Designing a minibinder against CheW

CheW is a bacterial chemotaxis protein that couples chemoreceptors to the kinase CheA. The site addressed here spans several of its beta strands and neighboring loops, mixing hydrophobic patches with polar groups.

Target sequence: MSGAEIAVASTQYLTFRLGEETFALDVAEVREILDFTTVTKVPRTPSFMRGVINLRGSVVPVMDLRLKFGMSATEQTVNSCVIVVELTIEDDQVVVGVLADAVQEVIDLEPEQVEPAPRIGTRLNMEFIVGMGKHNGGFMMILDLDKIFQSSDLATDEAA

Starting binder, 63 residues: SKYPPPKSFKDLVDLTKRIYRDEYGDKLPPEPKAPKPNPDLKGPRTRLSAEQIADYVKAFKNR

Co-folded model of the target and the binder:
């Protein structure tokens, strides 16, 4: 019986809400957080690619994680925001925004607070989940952005 | 076709930028508002610490 860890790279996470669910991602990947405003729709892209924004003169695509996970589209509210993430994938820098219904906090998780994710519905791909974080009596799904951006699974773009 | 299907999300990101440029040229899209900057974070940014992210989240929630 080993104590194998599924999510080990970082102890600090940014938590955010998609619908009623709490998600988390590694703060090391977060570049900045912006208000969700009107994005410019780009034709010939999947529905979960909501459009683009201007980040200090650069065109940055914005992905709707709710749509990617089979939920209804993210609504623009006073709480909704764009989380700008930056990843290095195979020596390329990838900068993209992801929509959130609300950003909550930055927390520290010890490895013991992260458990393997259970299988959950066909619309939320377990491949993209590092594990379940346990914090203050609640759970959150920790996203694996590297797997999301390397994934070839582009067929799950239906609106909820 | 002019835009071959992307093979990954990374390809989709790149394709989205290419389509945008073809449709809109050098016109920049709208720039979202950001929380009030922490004065200690002035200058070019490439990465933020967890402490800086926490400051941004706090400022965003208090706007």
């Amino acid at each position: 019986m080993s104590g194998a860890e599924i999510a080990v790279a970082s102890t600090q996470y940014l938590t955010f809400r998609l619908g009623e669910e709490t998600f988390a991602l590694d703060v090391a990947e977060v570049r900045e957080i912006l208000d969700f405003t009107t994005v410019t729709k780009v034709p010939r892209t999947p529905s979960f690619m909501r459009g683009v924004i201007n980040l200090r003169g650069s065109v940055v695509p914005v992905m709707d994680l709710r749509l990617k996970f089979g939920m209804s589209a993210t609504e623009q509210t006073v709480n909704s925001c764009v989380i700008v993430v930056e990843l290095t994938i195979e020596d390329d820098q990838v900068v993209v925004g992801v929509l959130a219904d609300a950003v909550q906090e930055v927390i520290d998780l010890e490895p013991e607070q992260v458990e393997p994710a259970p299988r959950i519905g066909t619309r939320l791909n377990m491949e993209f989940i590092v594990g379940m974080g346990k914090h203050n009596g609640g759970f959150m799904m920790i996203l694996d952005l590297d797997k999301i951006f390397q994934s070839s699974d582009l067929a799950t773009d239906e609106a909820a | 076709s002019k835009y071959p299907p992307p093979k990954s999300f990374k390809d989709l990101v790149d394709l989205t930028k290419r389509i945008y440029r073809d449709e809109y040229g050098d016109k920049l899209p709208p720039e979202p508002k950001a929380p009030k900057p922490n004065p200690d974070l002035k200058g070019p940014r490439t990465r933020l610490s967890a402490e800086q992210i926490a400051d941004y989240v706090k400022a965003f929630k208090n706007r």

Every structure and binding outcome here is computed, and none is measured. The binder has two helices joined by a long loop. Each variant adds mutations to the template, meaning the best binder so far.

Q: Does the P29T, P32D, F60P variant bind more tightly or more loosely than the template?

A: More loosely, by prediction, so the template stays. The binder's loop prolines lose their packing around target Ile53, and replacing Phe60 in the second helix gives up target Asp35 and Cys81. The pose shifts, and the cost cannot be assigned to one mutation.

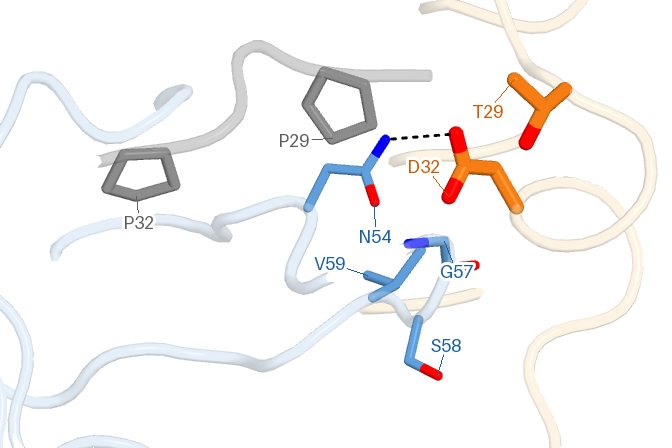
P32D and P29T near target Asn54 and Gly57, with the old binder overlaid on the new pose, old side chains gray, new ones orange and target residues blue. Only one of the repeated predictions is pictured each time, with dashes for its possible hydrogen bonds; the description keeps to bonds found in a majority of the models.

Q: Is the P37A, A54R variant worth pursuing?

A: Not for binding, which is predicted to be about unchanged. Binder loop position 37 makes no lasting contact either way, and position 54 in the second helix rests against target Val106 as alanine or arginine.

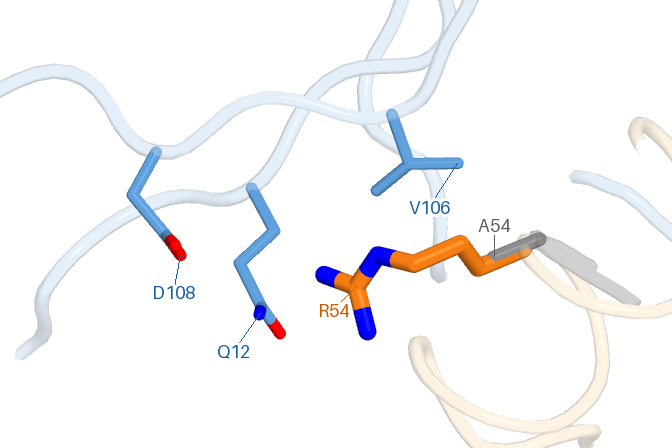
A54R with target Gln12, Val106 and Asp108.

Q: Is it true that the K7R, K10D, R63K variant binds more poorly, or not?

A: No, predicted binding is comparable. In the first helix, binder position 10 trades a salt bridge with target Asp92 for a like-charge encounter, suggesting that this bridge is dispensable. Binder Lys63 preserves the bridge to target Asp35.

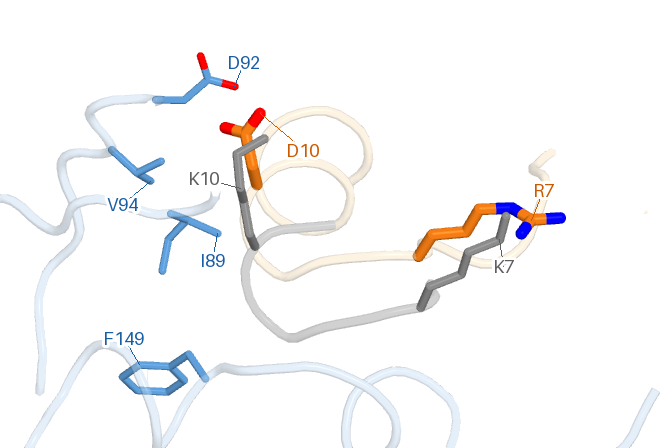
K10D and K7R with target Ile89, Asp92 and Val94.

Q: Does binding survive P32A, A34G and R45Y intact?

A: Yes, and it is predicted to improve, making this the template. In the binder's loop, Ala32 keeps target Ile53 and gains a backbone hydrogen bond with target Asn54, plausibly because alanine has the amide hydrogen that proline lacks. Binder Gly34 and Tyr45 only graze the target, but may share the credit.

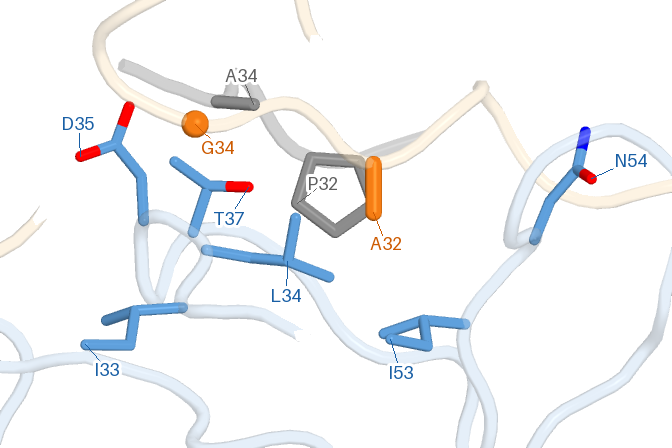
P32A and A34G with target Leu34, Ile53 and Asn54.

Q: Does the S8E, Y24K, K61E variant bind less or more avidly?

A: About equally in the model, and the template stays. Binder Glu8 approaches the like-charged target Glu90, position 24 leaves target Thr40, and position 61 loses its hydrogen bond to target Gln104. Neither lost contact appears essential.

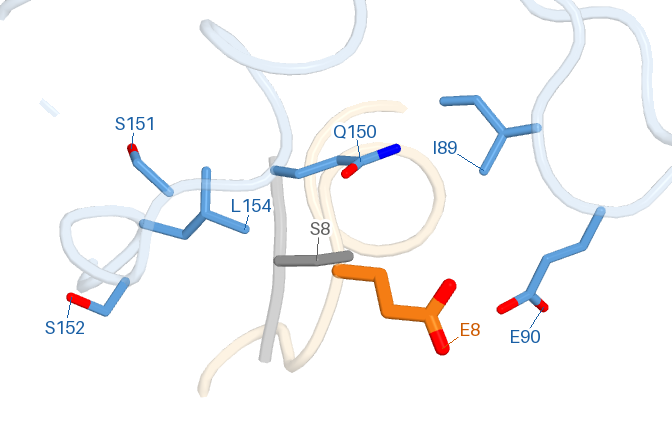
S8E with target Glu90, Gln150 and Ser151.

Q: Do S8N, D22E and K33P tighten or loosen binding?

A: They are predicted to loosen it. Binder Pro33 meets target Thr37 but loses the backbone hydrogen bond with target Asp35, a likely cost since proline cannot donate one. Binder Asn8 gains a hydrogen bond to target Glu90, while position 22 stays off the interface.

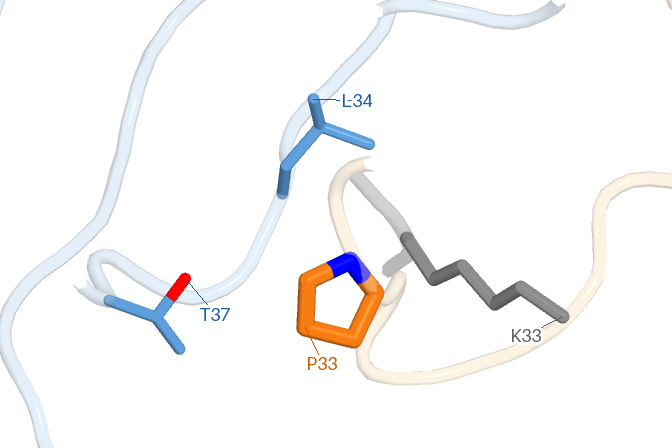
K33P with target Leu34 and Thr37.

Q: Is the K7E, L12I, F60K variant worth keeping?

A: No, its computed binding is worse. Binder Phe60 lies against target Ile33, Asp35, Asn79, Cys81 and Val103. Lysine gains a salt bridge to that aspartate but covers less of the patch, probably a poor exchange. The other mutations may contribute, as binder Ile12 loses target Met49.

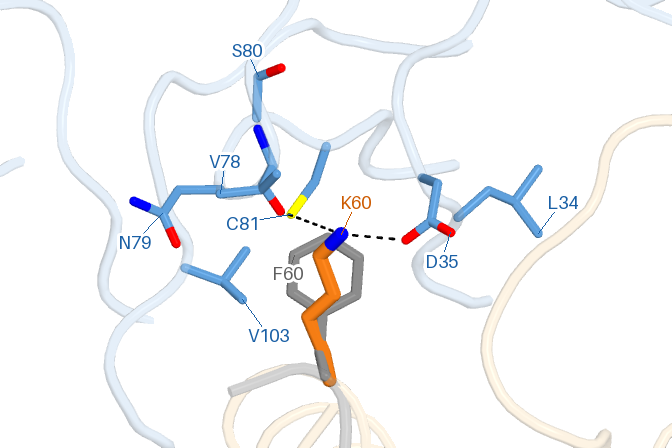
F60K with target Asp35, Val78, Cys81 and Val103.

Q: Would a colleague be correct to expect poorer binding from S8K and L41F, or mistaken?

A: Mistaken, as modelled binding is comparable. Binder Lys8 forms a salt bridge to target Asp92 while binder Lys10 loses its own, so the effects may cancel. Binder position 41 leaves target Glu32 without evident cost.

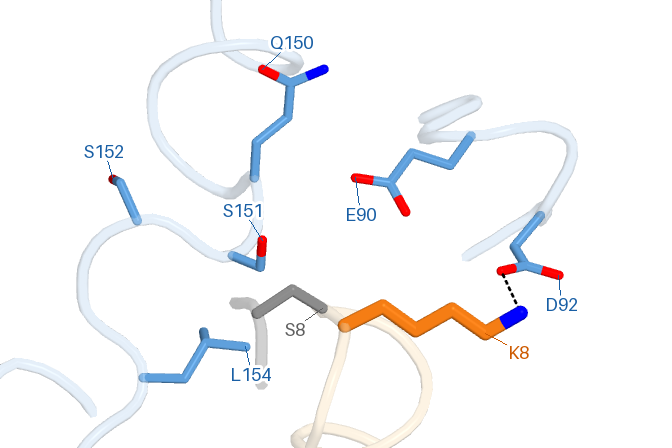
S8K with target Glu90 and Asp92.

Q: Does binding come through P29T and P35I intact?

A: No, it is predicted to weaken. Binder Thr29 keeps the backbone hydrogen bond to target Asn54 but moves its packing to target Thr40, while position 35 remains marginal. Removing both prolines may make the loop more flexible and costlier to order.

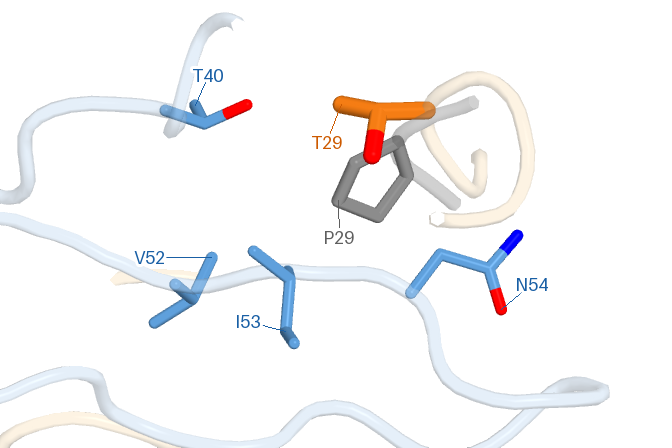
P29T with target Thr40 and Asn54.

Q: Is the L12D, L41Y, R47G variant a less or more avid binder?

A: About equally avid, by computation. Binder Asp12 still touches target Phe48 and Met49, while loop positions 41 and 47 disengage. The contacts do not clearly explain why a charge is tolerated there, though new packing by binder Phe9 may compensate.

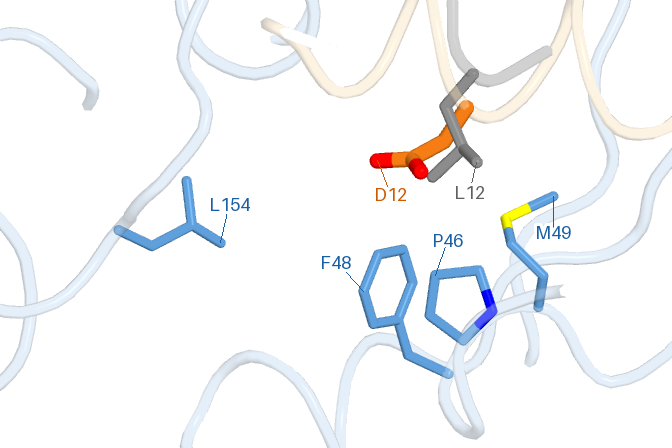
L12D with target Pro46, Phe48 and Met49.

Q: Does the P6K, S8V, A50V variant hold the target more tightly or more loosely?

A: Neither; it is expected to bind about as well. Binder position 6 gives up target Leu154, position 8 stays peripheral, and position 50 moves from target Gln12 to Val27. The template remains the P32A, A34G, R45Y variant.

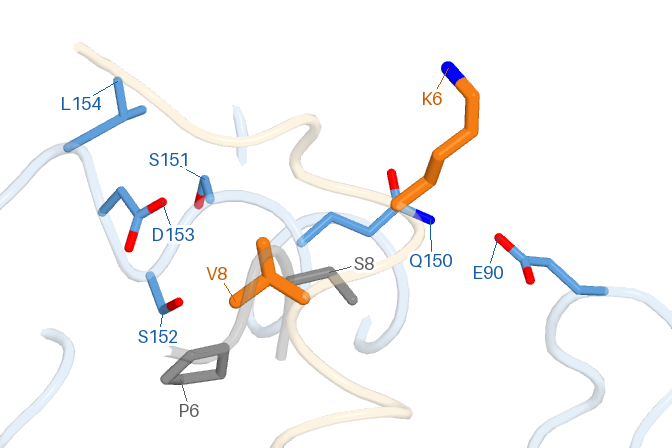
S8V and P6K with target Asp153 and Leu154.

Q: Is the L41V, V57L, F60L variant worth taking further?

A: No, it is predicted to bind worse. Binder Leu60 only brushes the patch that phenylalanine covered, suggesting that hydrophobicity needs the ring's size and shape too. However, binder Leu57 also reaches target Glu105 and binder Lys61 loses its hydrogen bond, so the cause is not isolated.

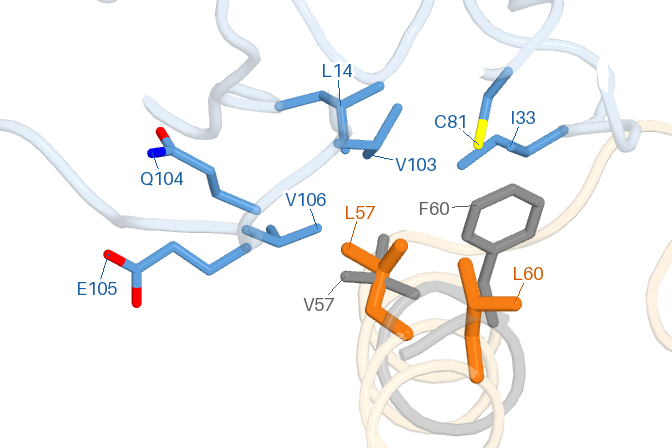
V57L and F60L with target Ile33, Cys81, Val103 and Glu105.

Q: Is it true or false that the S8D, G34P variant binds more poorly?

A: False; it is predicted to bind more strongly and becomes the template. Both new residues touch the target only lightly, but binder Pro29 regains target Val52 and Val59, and binder Phe9 gains target Val94. The added proline may help by stiffening the loop.

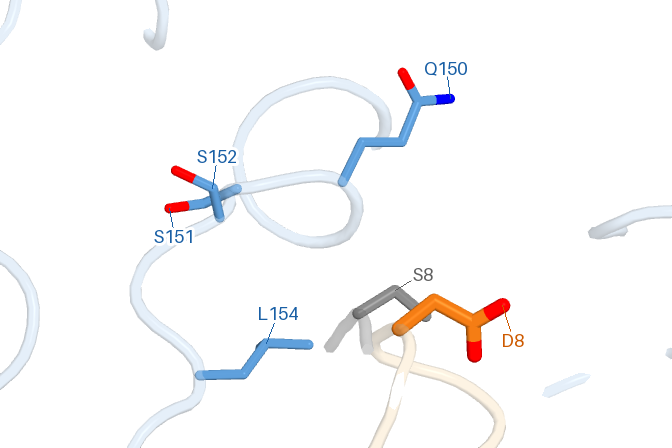
S8D with target Ser151, Ser152 and Leu154.

Q: Does binding survive F9R, P29W and P44Q intact?

A: No, predicted binding weakens greatly, and no reliable pose emerges. In the template, binder Phe9 sits among target Met49, Met63, Val94, Val96 and Phe149, a hydrophobic pocket likely to reject arginine. Replacing the loop prolines that lie against target Asn54 and Ser58 may add to the damage.

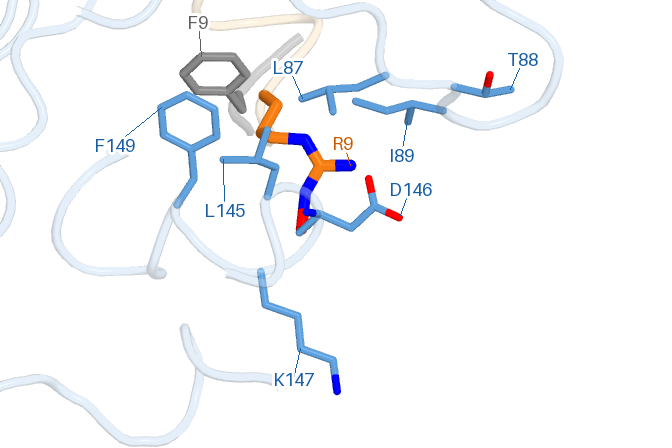
F9R with target Leu87, Ile89 and Phe149.

Q: Does the E31R, P44S variant bind less or more avidly?

A: Far less avidly, by prediction. Binder position 31 moves from target Asn54 to Arg56, pairing positive side chains, and binder Ser44 loses target Ser58. Binder Pro30 also loses its backbone hydrogen bond, so the loop may be seated less well.

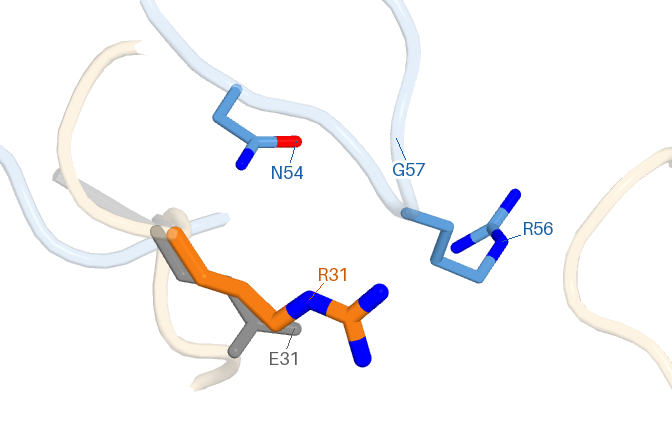
E31R with target Asn54, Arg56 and Gly57.

Q: Is binding tighter or looser with E23D, L28A and K33D?

A: Much looser in the model. The shorter binder Asp23 loses the salt bridge to target Arg44, and binder Ala28 no longer fills the space against target Asn54 and Gly57. Binder Asp33 loses the backbone bond with target Asp35, perhaps through repulsion. Any of these could matter.

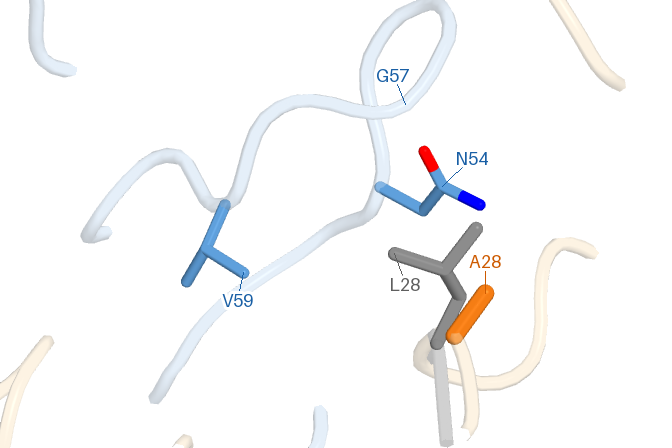
L28A with target Asn54, Gly57 and Val59.

Q: Is the K36I, R47K, A54E variant worth pursuing?

A: Yes, it is predicted to bind better and becomes the template. Binder position 47 shifts its hydrogen bond from the backbone of target Ala28 to that of Val30 and loses a salt bridge with target Glu86. Binder Glu54 keeps target Val106, and binder Ile36 makes no lasting contact. These contacts do not explain the gain.

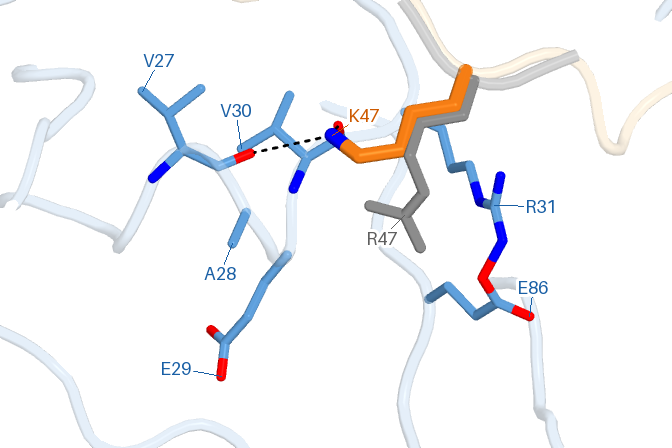
R47K with target Ala28, Val30, Arg31 and Glu86.

This last template is the best design, predicted to bind far better than the start, with a confidently modelled interface. Relative to the start, it carries S8D, P32A, A34P, K36I, R45Y, R47K and A54E.

Final binder: SKYPPPKDFKDLVDLTKRIYRDEYGDKLPPEAKPPIPNPDLKGPYTKLSAEQIEDYVKAFKNR

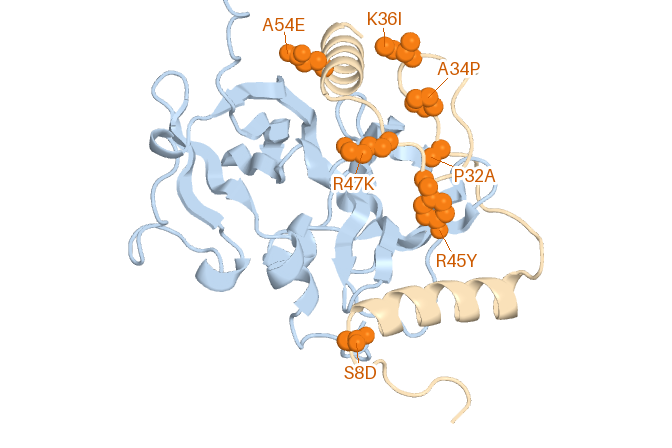
The final complex, with the target pale blue, the binder pale orange and side chains that differ from the start as orange spheres.

Because mutations came in groups, what CheW wants at each position is an inference. The predictions favor an aromatic anchor on each binder helix: Phe9 in the pocket around target Met63 and Phe149, and Phe60 over target Ile33, Cys81 and Val103. Between them, they favor binder Glu23 reaching target Arg44, and Leu28, Pro29 and Glu31 gathered around target Asn54. They also favor backbones free to hydrogen-bond at binder positions 32 and 33, with proline at 34 and 44.

Binder position 8 accepts varied side chains, and position 54 takes either charge. The predictions argue against charging either anchor, shrinking Phe60 or Leu28, replacing Pro29, placing arginine at 31, or putting proline or aspartate at 33.